A histidine on the bacterial putative N-acetyltransferase YjcF lies where helices 2 and 3 of a 94-residue minibinder meet the target, with an arginine and a largely nonpolar patch nearby.

Target sequence: MKPMLDVQVVRTEEQLAHCLSVRRKVFVEEQGVPEQLETDELDNLSSGARHVLAVHGDQPVGTGRWKRYAADAAKLQRIAVLPDWRGHGFGLAILHALEASALAEGCDRAILDAQVHARRFYEQAGYAAESEDIFDDAGIPHIRMEKRLIG

Starting binder sequence: SEVEKELEAKLAKLEPEHAEDVRLFVKTAFNSAKRRGLSPEEARKYASKPAKAIVSTLMEDAKEYGQTPEEVAVLKESEDLIVDRIVDLVKAAQ

This is the structural model for those sequences.
């Protein structure tokens, strides 16, 4: 049986460390996010944030997290897949795991701030822009997108 | 400018949505660099990794949706021109 992608809800410090390692490679090393700004207080198991770790053949390949944004809404953040593993549907699998986790905790909608050049990916996943307002975050254009999880 | 002409010639070979994504990034990155008071040298450093990441994302999108290998190659070739264009805009604004 060949290895499949396994997207795990993070429960251990080891899993979290793998998530942070993936994020460092993608956001800091590849995208140039300043290292001190990439991590924050949500990056611990006691925080209210929830993390997922995508593993392929025992290798961490991707991650994402969500935090409660409103009583009924989750904000998805830090979605990343390592460069060598893109184009295999892993981003969508991570997104679905975050959505399922948020739904299980009473959220009926998800929001995210997408880099505009990734908009098509999120549209294919069922997200839509509520407004066409484009905003700058660190020199990269972004747009707020939302998906209803119930229905 | 010569950089602008060369970049637009590359963008003309791309899917229109990808070309517009590149134009928007150039504009956004230039405006951000200007607000931050960056020199042309600082703007080059500021824009280089984001430009590479955006090009990489558009290349993966092109591969996934069945675009030709030519479009993927043109995107890769555009990376340095994107940065050069941002730097030229910063120079012109000073």
């Amino acid at each position: 049986m060949k290895p499949m992608l396994d997207v795990q809800v993070v429960r251990t410090e080891e899993q979290l460390a793998h998530c942070l390692s993936v994020r460092r490679k993608v956001f800091v090393e590849e995208q140039g996010v300043p290292e001190q700004l990439e991590t924050d207080e949500l990056d611990n198991l006691s925080s209210g944030a929830r993390h997922v770790l995508a593993v392929h053949g025992d290798q961490p390949v991707g991650t994402g997290r969500w935090k409660r944004y409103a009583a009924d809404a989750a904000k998805l953040q830090r979605i990343a897949v390592l460069p060598d593993w893109r184009g295999h549907g892993f981003g969508l699998a991570i997104l679905h795991a975050l959505e399922a986790s948020a739904l299980a905790e009473g959220c009926d909608r998800a929001i995210l701030d997408a880099q505009v050049h990734a908009r098509r990916f999120y549209e294919q996943a069922g997200y839509a822009a509520e407004s066409e307002d484009i905003f700058d975050d660190a020199g990269i254009p972004h747009i707020r997108m939302e998906k209803r999880l119930i229905g | 400018s010569e950089v602008e002409k060369e970049l637009e010639a590359k963008l003309a070979k791309l899917e229109p949505e990808h070309a517009e994504d590149v134009r928007l990034f150039v504009k956004t990155a230039f405006n951000s660099a200007k607000r931050r008071g960056l020199s042309p040298e600082e703007a080059r450093k500021y824009a280089s990794k984001p430009a590479k990441a955006i090009v990489s994302t558009l290349m993966e999108d092109a591969k996934e949706y069945g675009q030709t290998p030519e479009e993927v190659a043109v995107l890769k070739e555009s990376e340095d021109l994107i940065v050069d264009r941002i730097v030229d805009l910063v120079k012109a604004a000073q």

That histidine is H117, the arginine is R120, and the patch includes I134, I140 and P141. All structures and shifts in binding here come from computation, not experiment. Each variant mutates the incumbent, the best binder so far, and is compared with it.

## Variant 1

D21→V + Q67→Y is favored by the calculation and becomes the incumbent. On helix 2, valine replaces a carboxylate against target H117, while loop position 67, previously without a steady partner, hydrogen-bonds to target R120. Either easier burial of an uncharged side chain or the new bond could account for the gain.

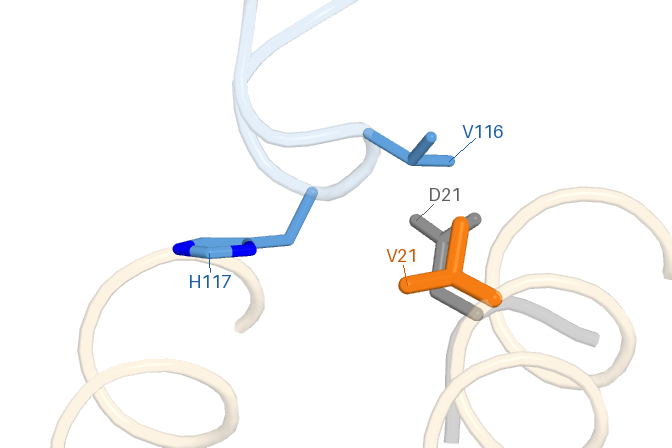
D21→V beside target V116 and H117, with the old side chain gray, the new one orange and target residues blue. Dashes in these pictures mark polar contacts in a single prediction; the discussion ignores those that don't recur across predictions.

## Variant 2

The calculation favors A51→L, in helix 3, and it is carried forward. Neither side chain steadily touches the target, so leucine may act by adjusting the binder's own packing. Elsewhere, binder V21, A53 and D61 gain contacts with target V116, E30 and G87, respectively, while binder L24, F25 and T57 give up others.

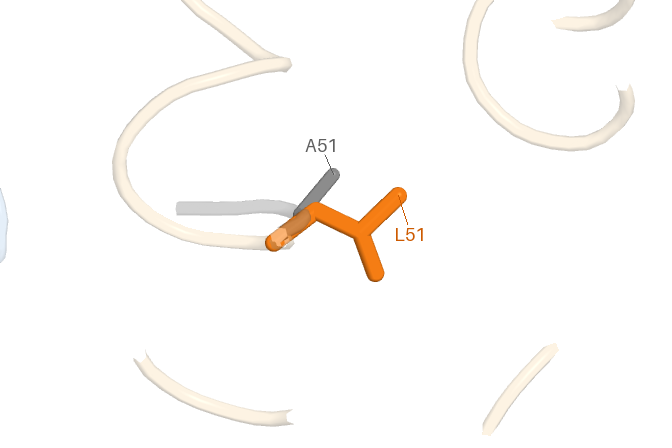
A51→L, with no target residue close enough to draw.

## Variant 3

A92→Q makes no appreciable difference, and the incumbent stays. This helix 4 position has no lasting target contact as either residue, so the added amide has no evident partner there.

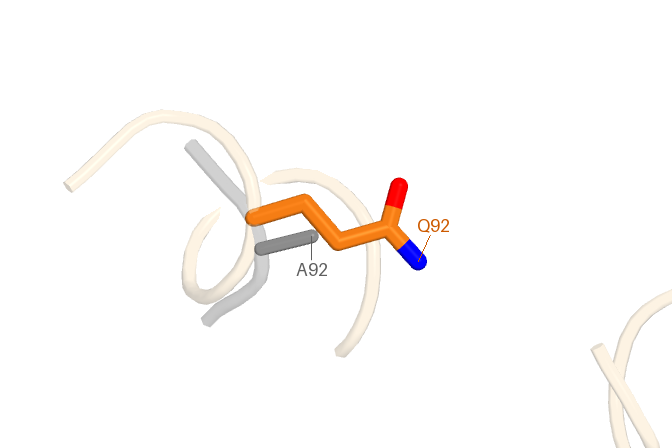
A92→Q, with no target residue within drawing range.

## Variant 4

V21→L + Y65→W is strongly disfavored by the calculation. Leucine on helix 2 keeps target V116, and the loop tryptophan keeps target A118 and F121, but both lose H117. The salt bridge from binder E17 to target R120 also disappears. One or both larger side chains may fit poorly around the histidine.

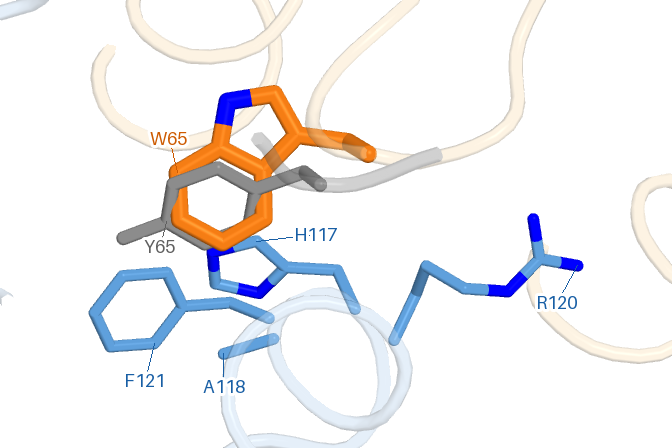
Y65→W with target H117, A118, R120 and F121.

## Variant 5

The calculation disfavors E17→Q + T28→Q + S32→V + D61→T. Along helix 2, neutral Q17 loses the salt bridge to target R120, and Q28 bonds to the target's I134 backbone but leaves D136, G139 and I140. V32 meets target D136, whose salt bridge with binder R35 vanishes, and loop residue T61 drops the bond to the target's G87 backbone. Lost charge pairing plausibly contributes, though no mutation is isolated.

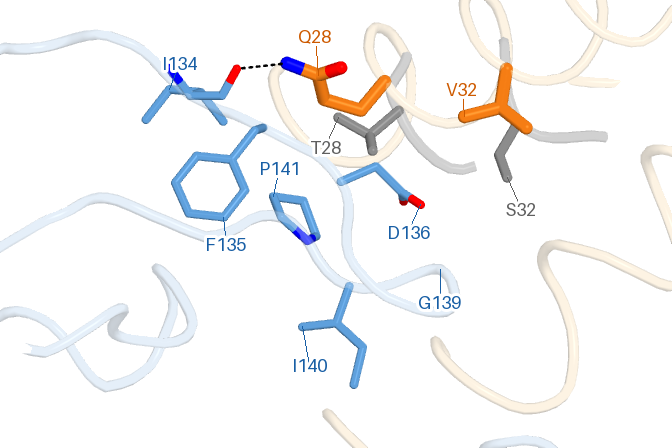
T28→Q + S32→V with target I134, D136, G139, I140 and P141.

## Variant 6

With S32→Y, on helix 2, the result is essentially unchanged, so serine stays. The ring rests on target A138 and G139, where serine only grazes the surface, but binder Y46 loses its hold on G139. The exchange may simply cancel out.

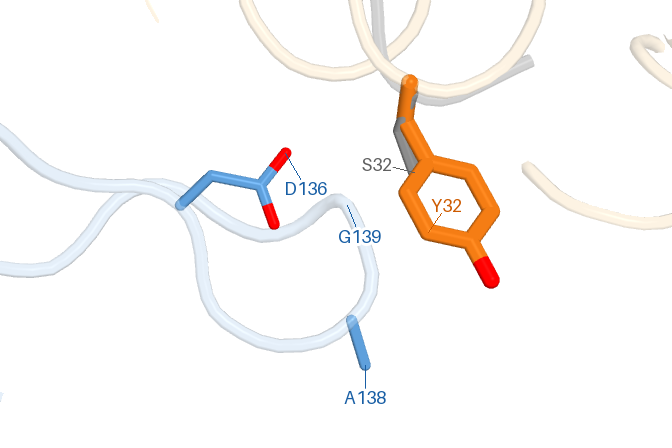
S32→Y near target D136, A138 and G139.

## Variant 7

T57→Q is neither favored nor disfavored and is not kept. The longer helix 3 side chain trades a hydrogen bond with target R86 for one with H117, which binder L58 now also touches. The two arrangements appear comparable.

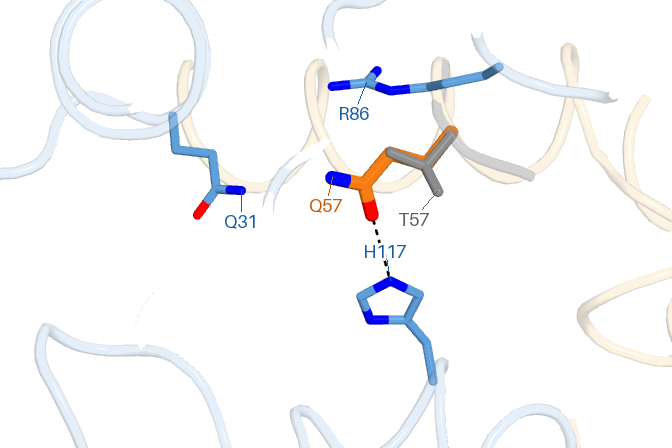
T57→Q among target Q31, R86 and H117.

## Variant 8

The helix 3 pair K49→G + I54→M is disfavored by the calculation. Glycine gives up lysine's bond to the target's E29 backbone and most of its contact along E30 to G32, while methionine stays against target H117. Glycine may destabilize the helix, or flexible methionine may fit less snugly than isoleucine.

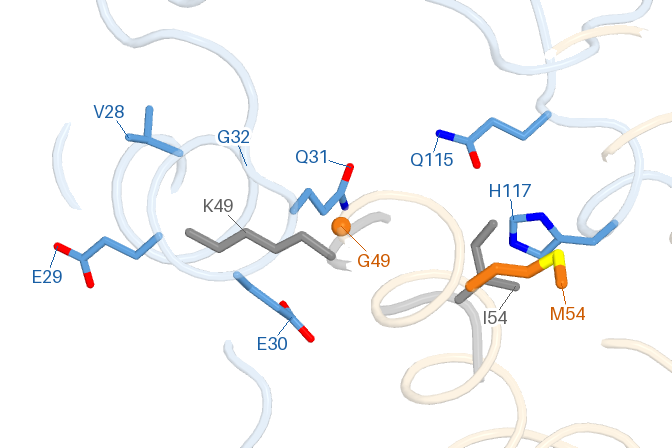
K49→G + I54→M with target V28 to G32, Q115 and H117.

## Variant 9

The calculation strongly disfavors L24→E + A53→V + I54→L + E60→K. No reliable placement on the target emerges, so the new contacts are unknown. In the incumbent, L24 on helix 2 covers target I134 and P141, where a carboxylate would probably be costly. The helix 3 mutations, facing target E30, Q31, H117 and R86, cannot be judged separately.

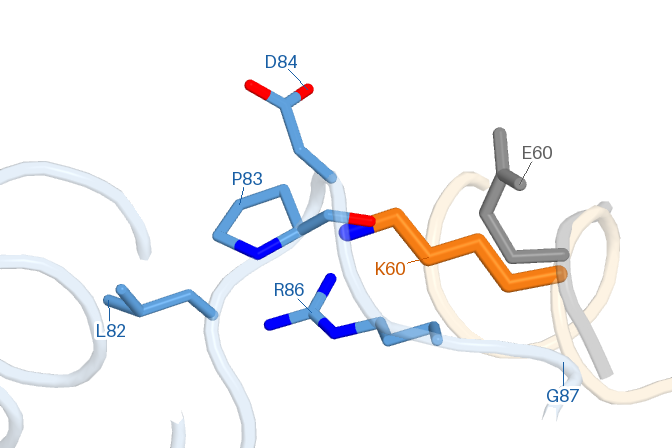
E60→K near target P83, D84 and R86, with the variant laid onto the incumbent's pose.

## Variant 10

Y46→R + E60→K + E64→G + S78→A is favored by the calculation, and all four enter the incumbent. On helix 3, K60 keeps contact with target R86 and adds packing and a backbone hydrogen bond at P83. Lysine can donate to a carbonyl as glutamate cannot, which may help, although its share is not isolated. R46, on the same helix, and loop residue G64 give up bonds to the target backbone, while position 78 on helix 4 stays out of contact.

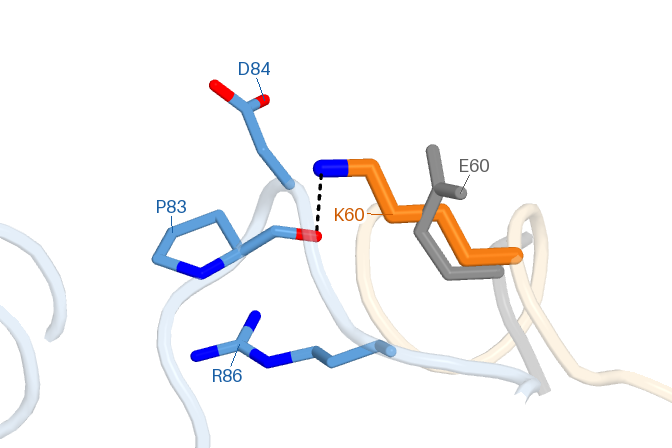
E60→K with target P83, D84 and R86.

## Variant 11

A53→L + K63→R is disfavored by the calculation. Leucine on helix 3 meets target E30 and Q31 as alanine does, and loop position 63 still only brushes target Q124. Binder V21, T57 and K60 lose contacts with target V116, R86 and P83, respectively, suggesting that bulk at 53 nudges the binder out of place.

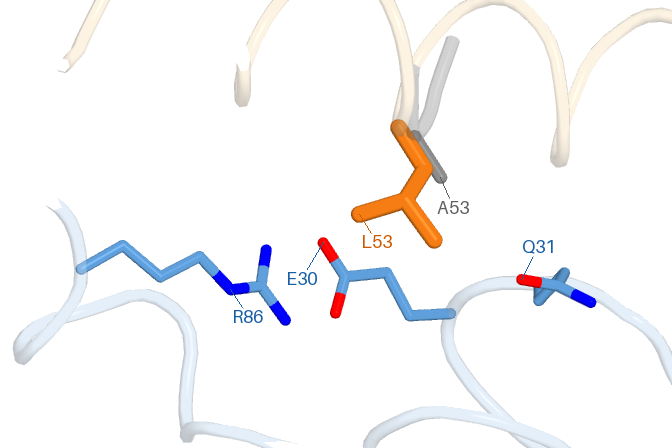
A53→L beside target E30, Q31 and R86.

## Variant 12

The calculation disfavors P50→S + T57→Q, both on helix 3. Serine still touches target I140, and glutamine again switches from target R86 to H117. Because T57→Q alone is neutral in an earlier incumbent, suspicion falls on serine, a polar replacement for proline's ring against a hydrophobic partner.

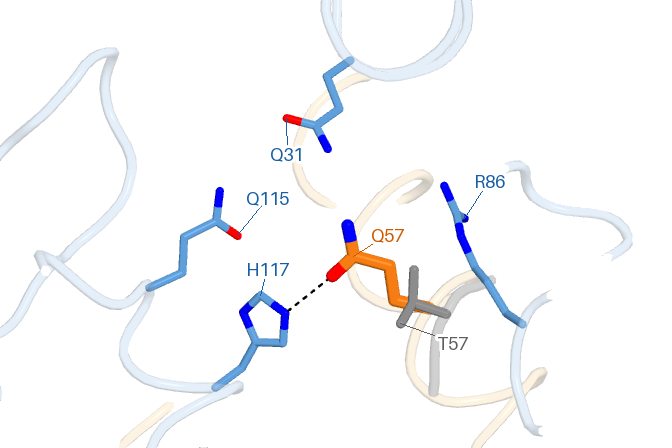
T57→Q with target Q31, R86, Q115 and H117.

## Variant 13

K49→A comes out level with the incumbent, which is retained. This helix 3 alanine touches target Q31 instead of G32 and loses the bond to the E29 backbone. That bond thus seems dispensable, pointing to glycine itself or I54→M as the liability in variant 8.

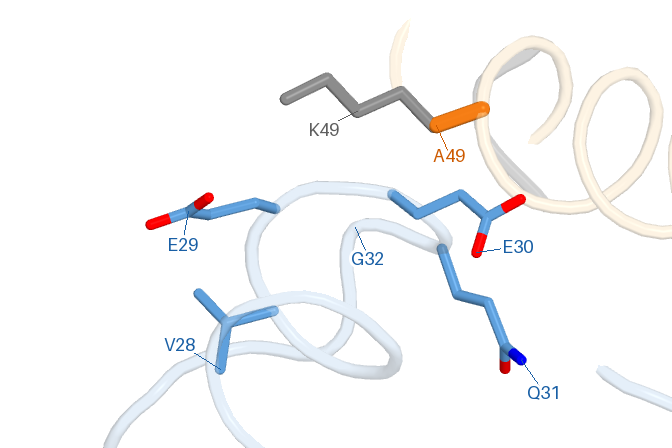
K49→A alongside target V28 to G32.

## Variant 14

A53→H + T57→W, on helix 3, is disfavored by the calculation. Histidine adds hydrogen bonds to target E30 and Q31, and tryptophan lies against target V81 and R86. However, position 57 no longer bonds to R86, nor binder K49 to target E29. The rings may be too bulky for this close approach.

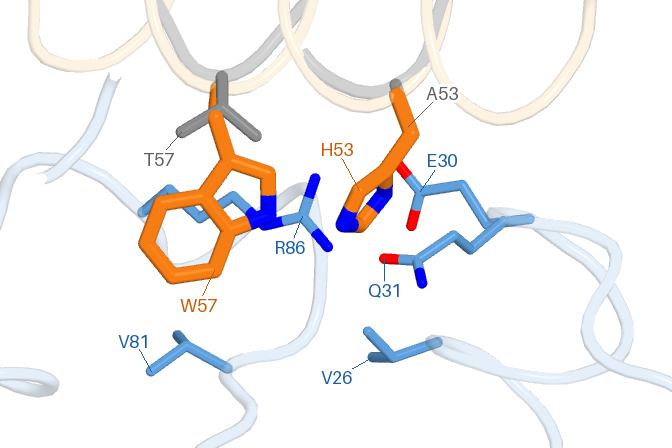
A53→H + T57→W with target E30, Q31, V81 and R86.

## Variant 15

The calculation is indifferent to E17→D + P40→V + K60→A + E77→G, and none is adopted. Aspartate on helix 2 preserves the salt bridge to target R120, while positions 40 and 77, on helices 3 and 4, lie off the interface. A60 keeps target R86 but loses P83, which cautions against crediting K60 alone for variant 10.

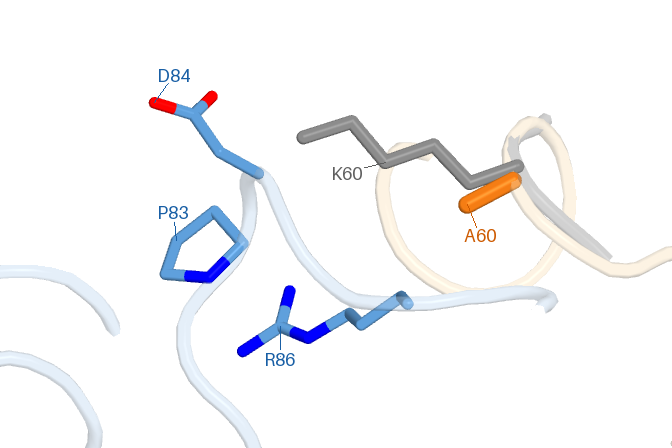
K60→A near target P83, D84 and R86.

## Variant 16

K49→H leaves the prediction about where it was, so lysine remains. Histidine keeps the helix 3 contact with target G32 without bonding to the E29 backbone, again suggesting that this bond matters little.

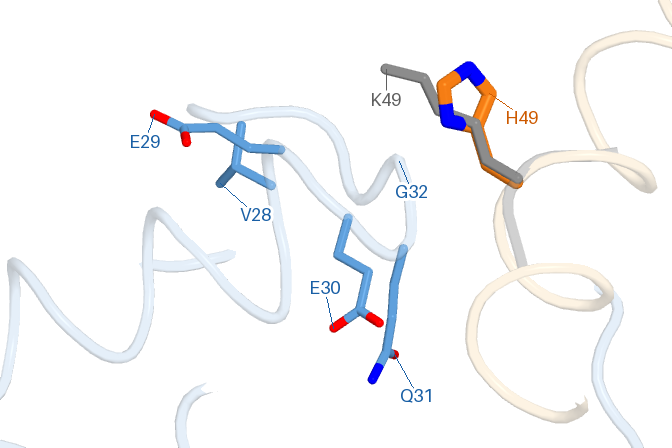
K49→H alongside target V28 to G32.

## Variant 17

P50→Y + I54→D is strongly disfavored by the calculation. The modelled complex is too uncertain to assign contacts. In the incumbent these helix 3 positions rest on target I140 and H117, so crowding by tyrosine, burial of aspartate's charge, or both could be responsible.

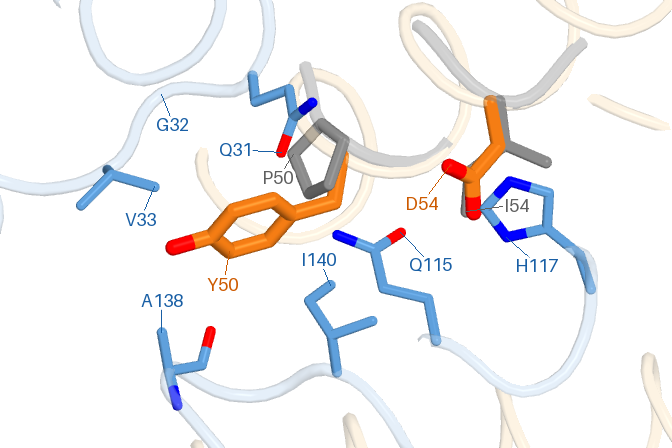
P50→Y + I54→D near target Q31, H117 and I140, with the variant superimposed on the incumbent's pose.

## Variant 18

The calculation disfavors V21→D + T28→I, on helix 2. Isoleucine keeps threonine's target partners, D136, G139, I140 and P141, whereas aspartate touches target V116 but loses H117. Together with variant 1, this suggests that valine suits position 21 better than a carboxylate, though neither comparison isolates it.

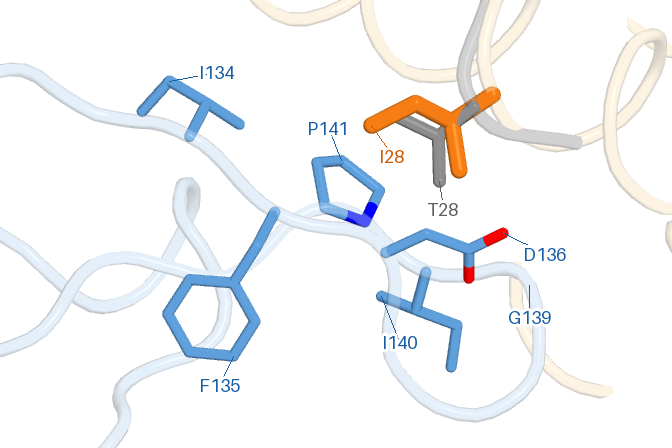
T28→I with target I134, D136, G139, I140 and P141.

## The final design and the target's preferences

Variant 10 is the best design, strongly favored over the start and with a confidently predicted interface. It carries D21→V + Y46→R + A51→L + E60→K + E64→G + Q67→Y + S78→A.

Final binder sequence: SEVEKELEAKLAKLEPEHAEVVRLFVKTAFNSAKRRGLSPEEARKRASKPLKAIVSTLMKDAKGYGYTPEEVAVLKEAEDLIVDRIVDLVKAAQ

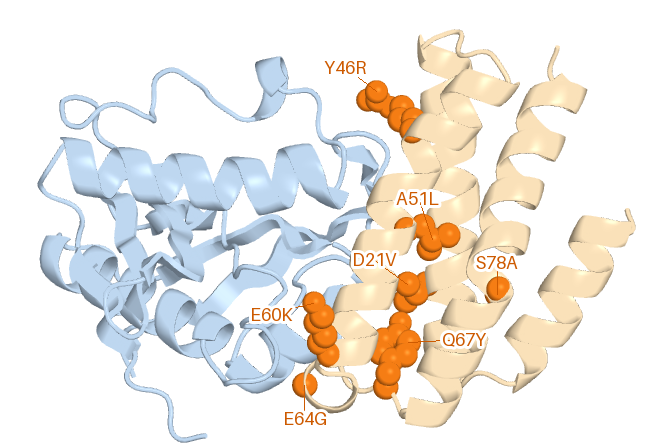
The final complex, with the target pale blue, the binder pale orange and side chains that differ from the start as orange spheres.

The predictions favor uncharged, closely fitted side chains around target H117, supplied by binder V21, I54 and Y65. They favor largely nonpolar cover for target I134, I140 and P141, from binder L24, F25, T28 and P50. Charge pairs flank these patches: an acid at binder position 17 for target R120, and binder R35 for target D136. Helix 3 does well with a small alanine at 53, a hydrogen-bonding residue at 57 and leucine at 51, which appears to help indirectly. Binder positions 32, 49 and 60 tolerate some variety.

The changes to avoid, inferred from combined mutations, are carboxylates at binder positions 21, 24 and 54, loss of the flanking salt bridges, replacement of P50, and extra bulk at 21, 53 or 65.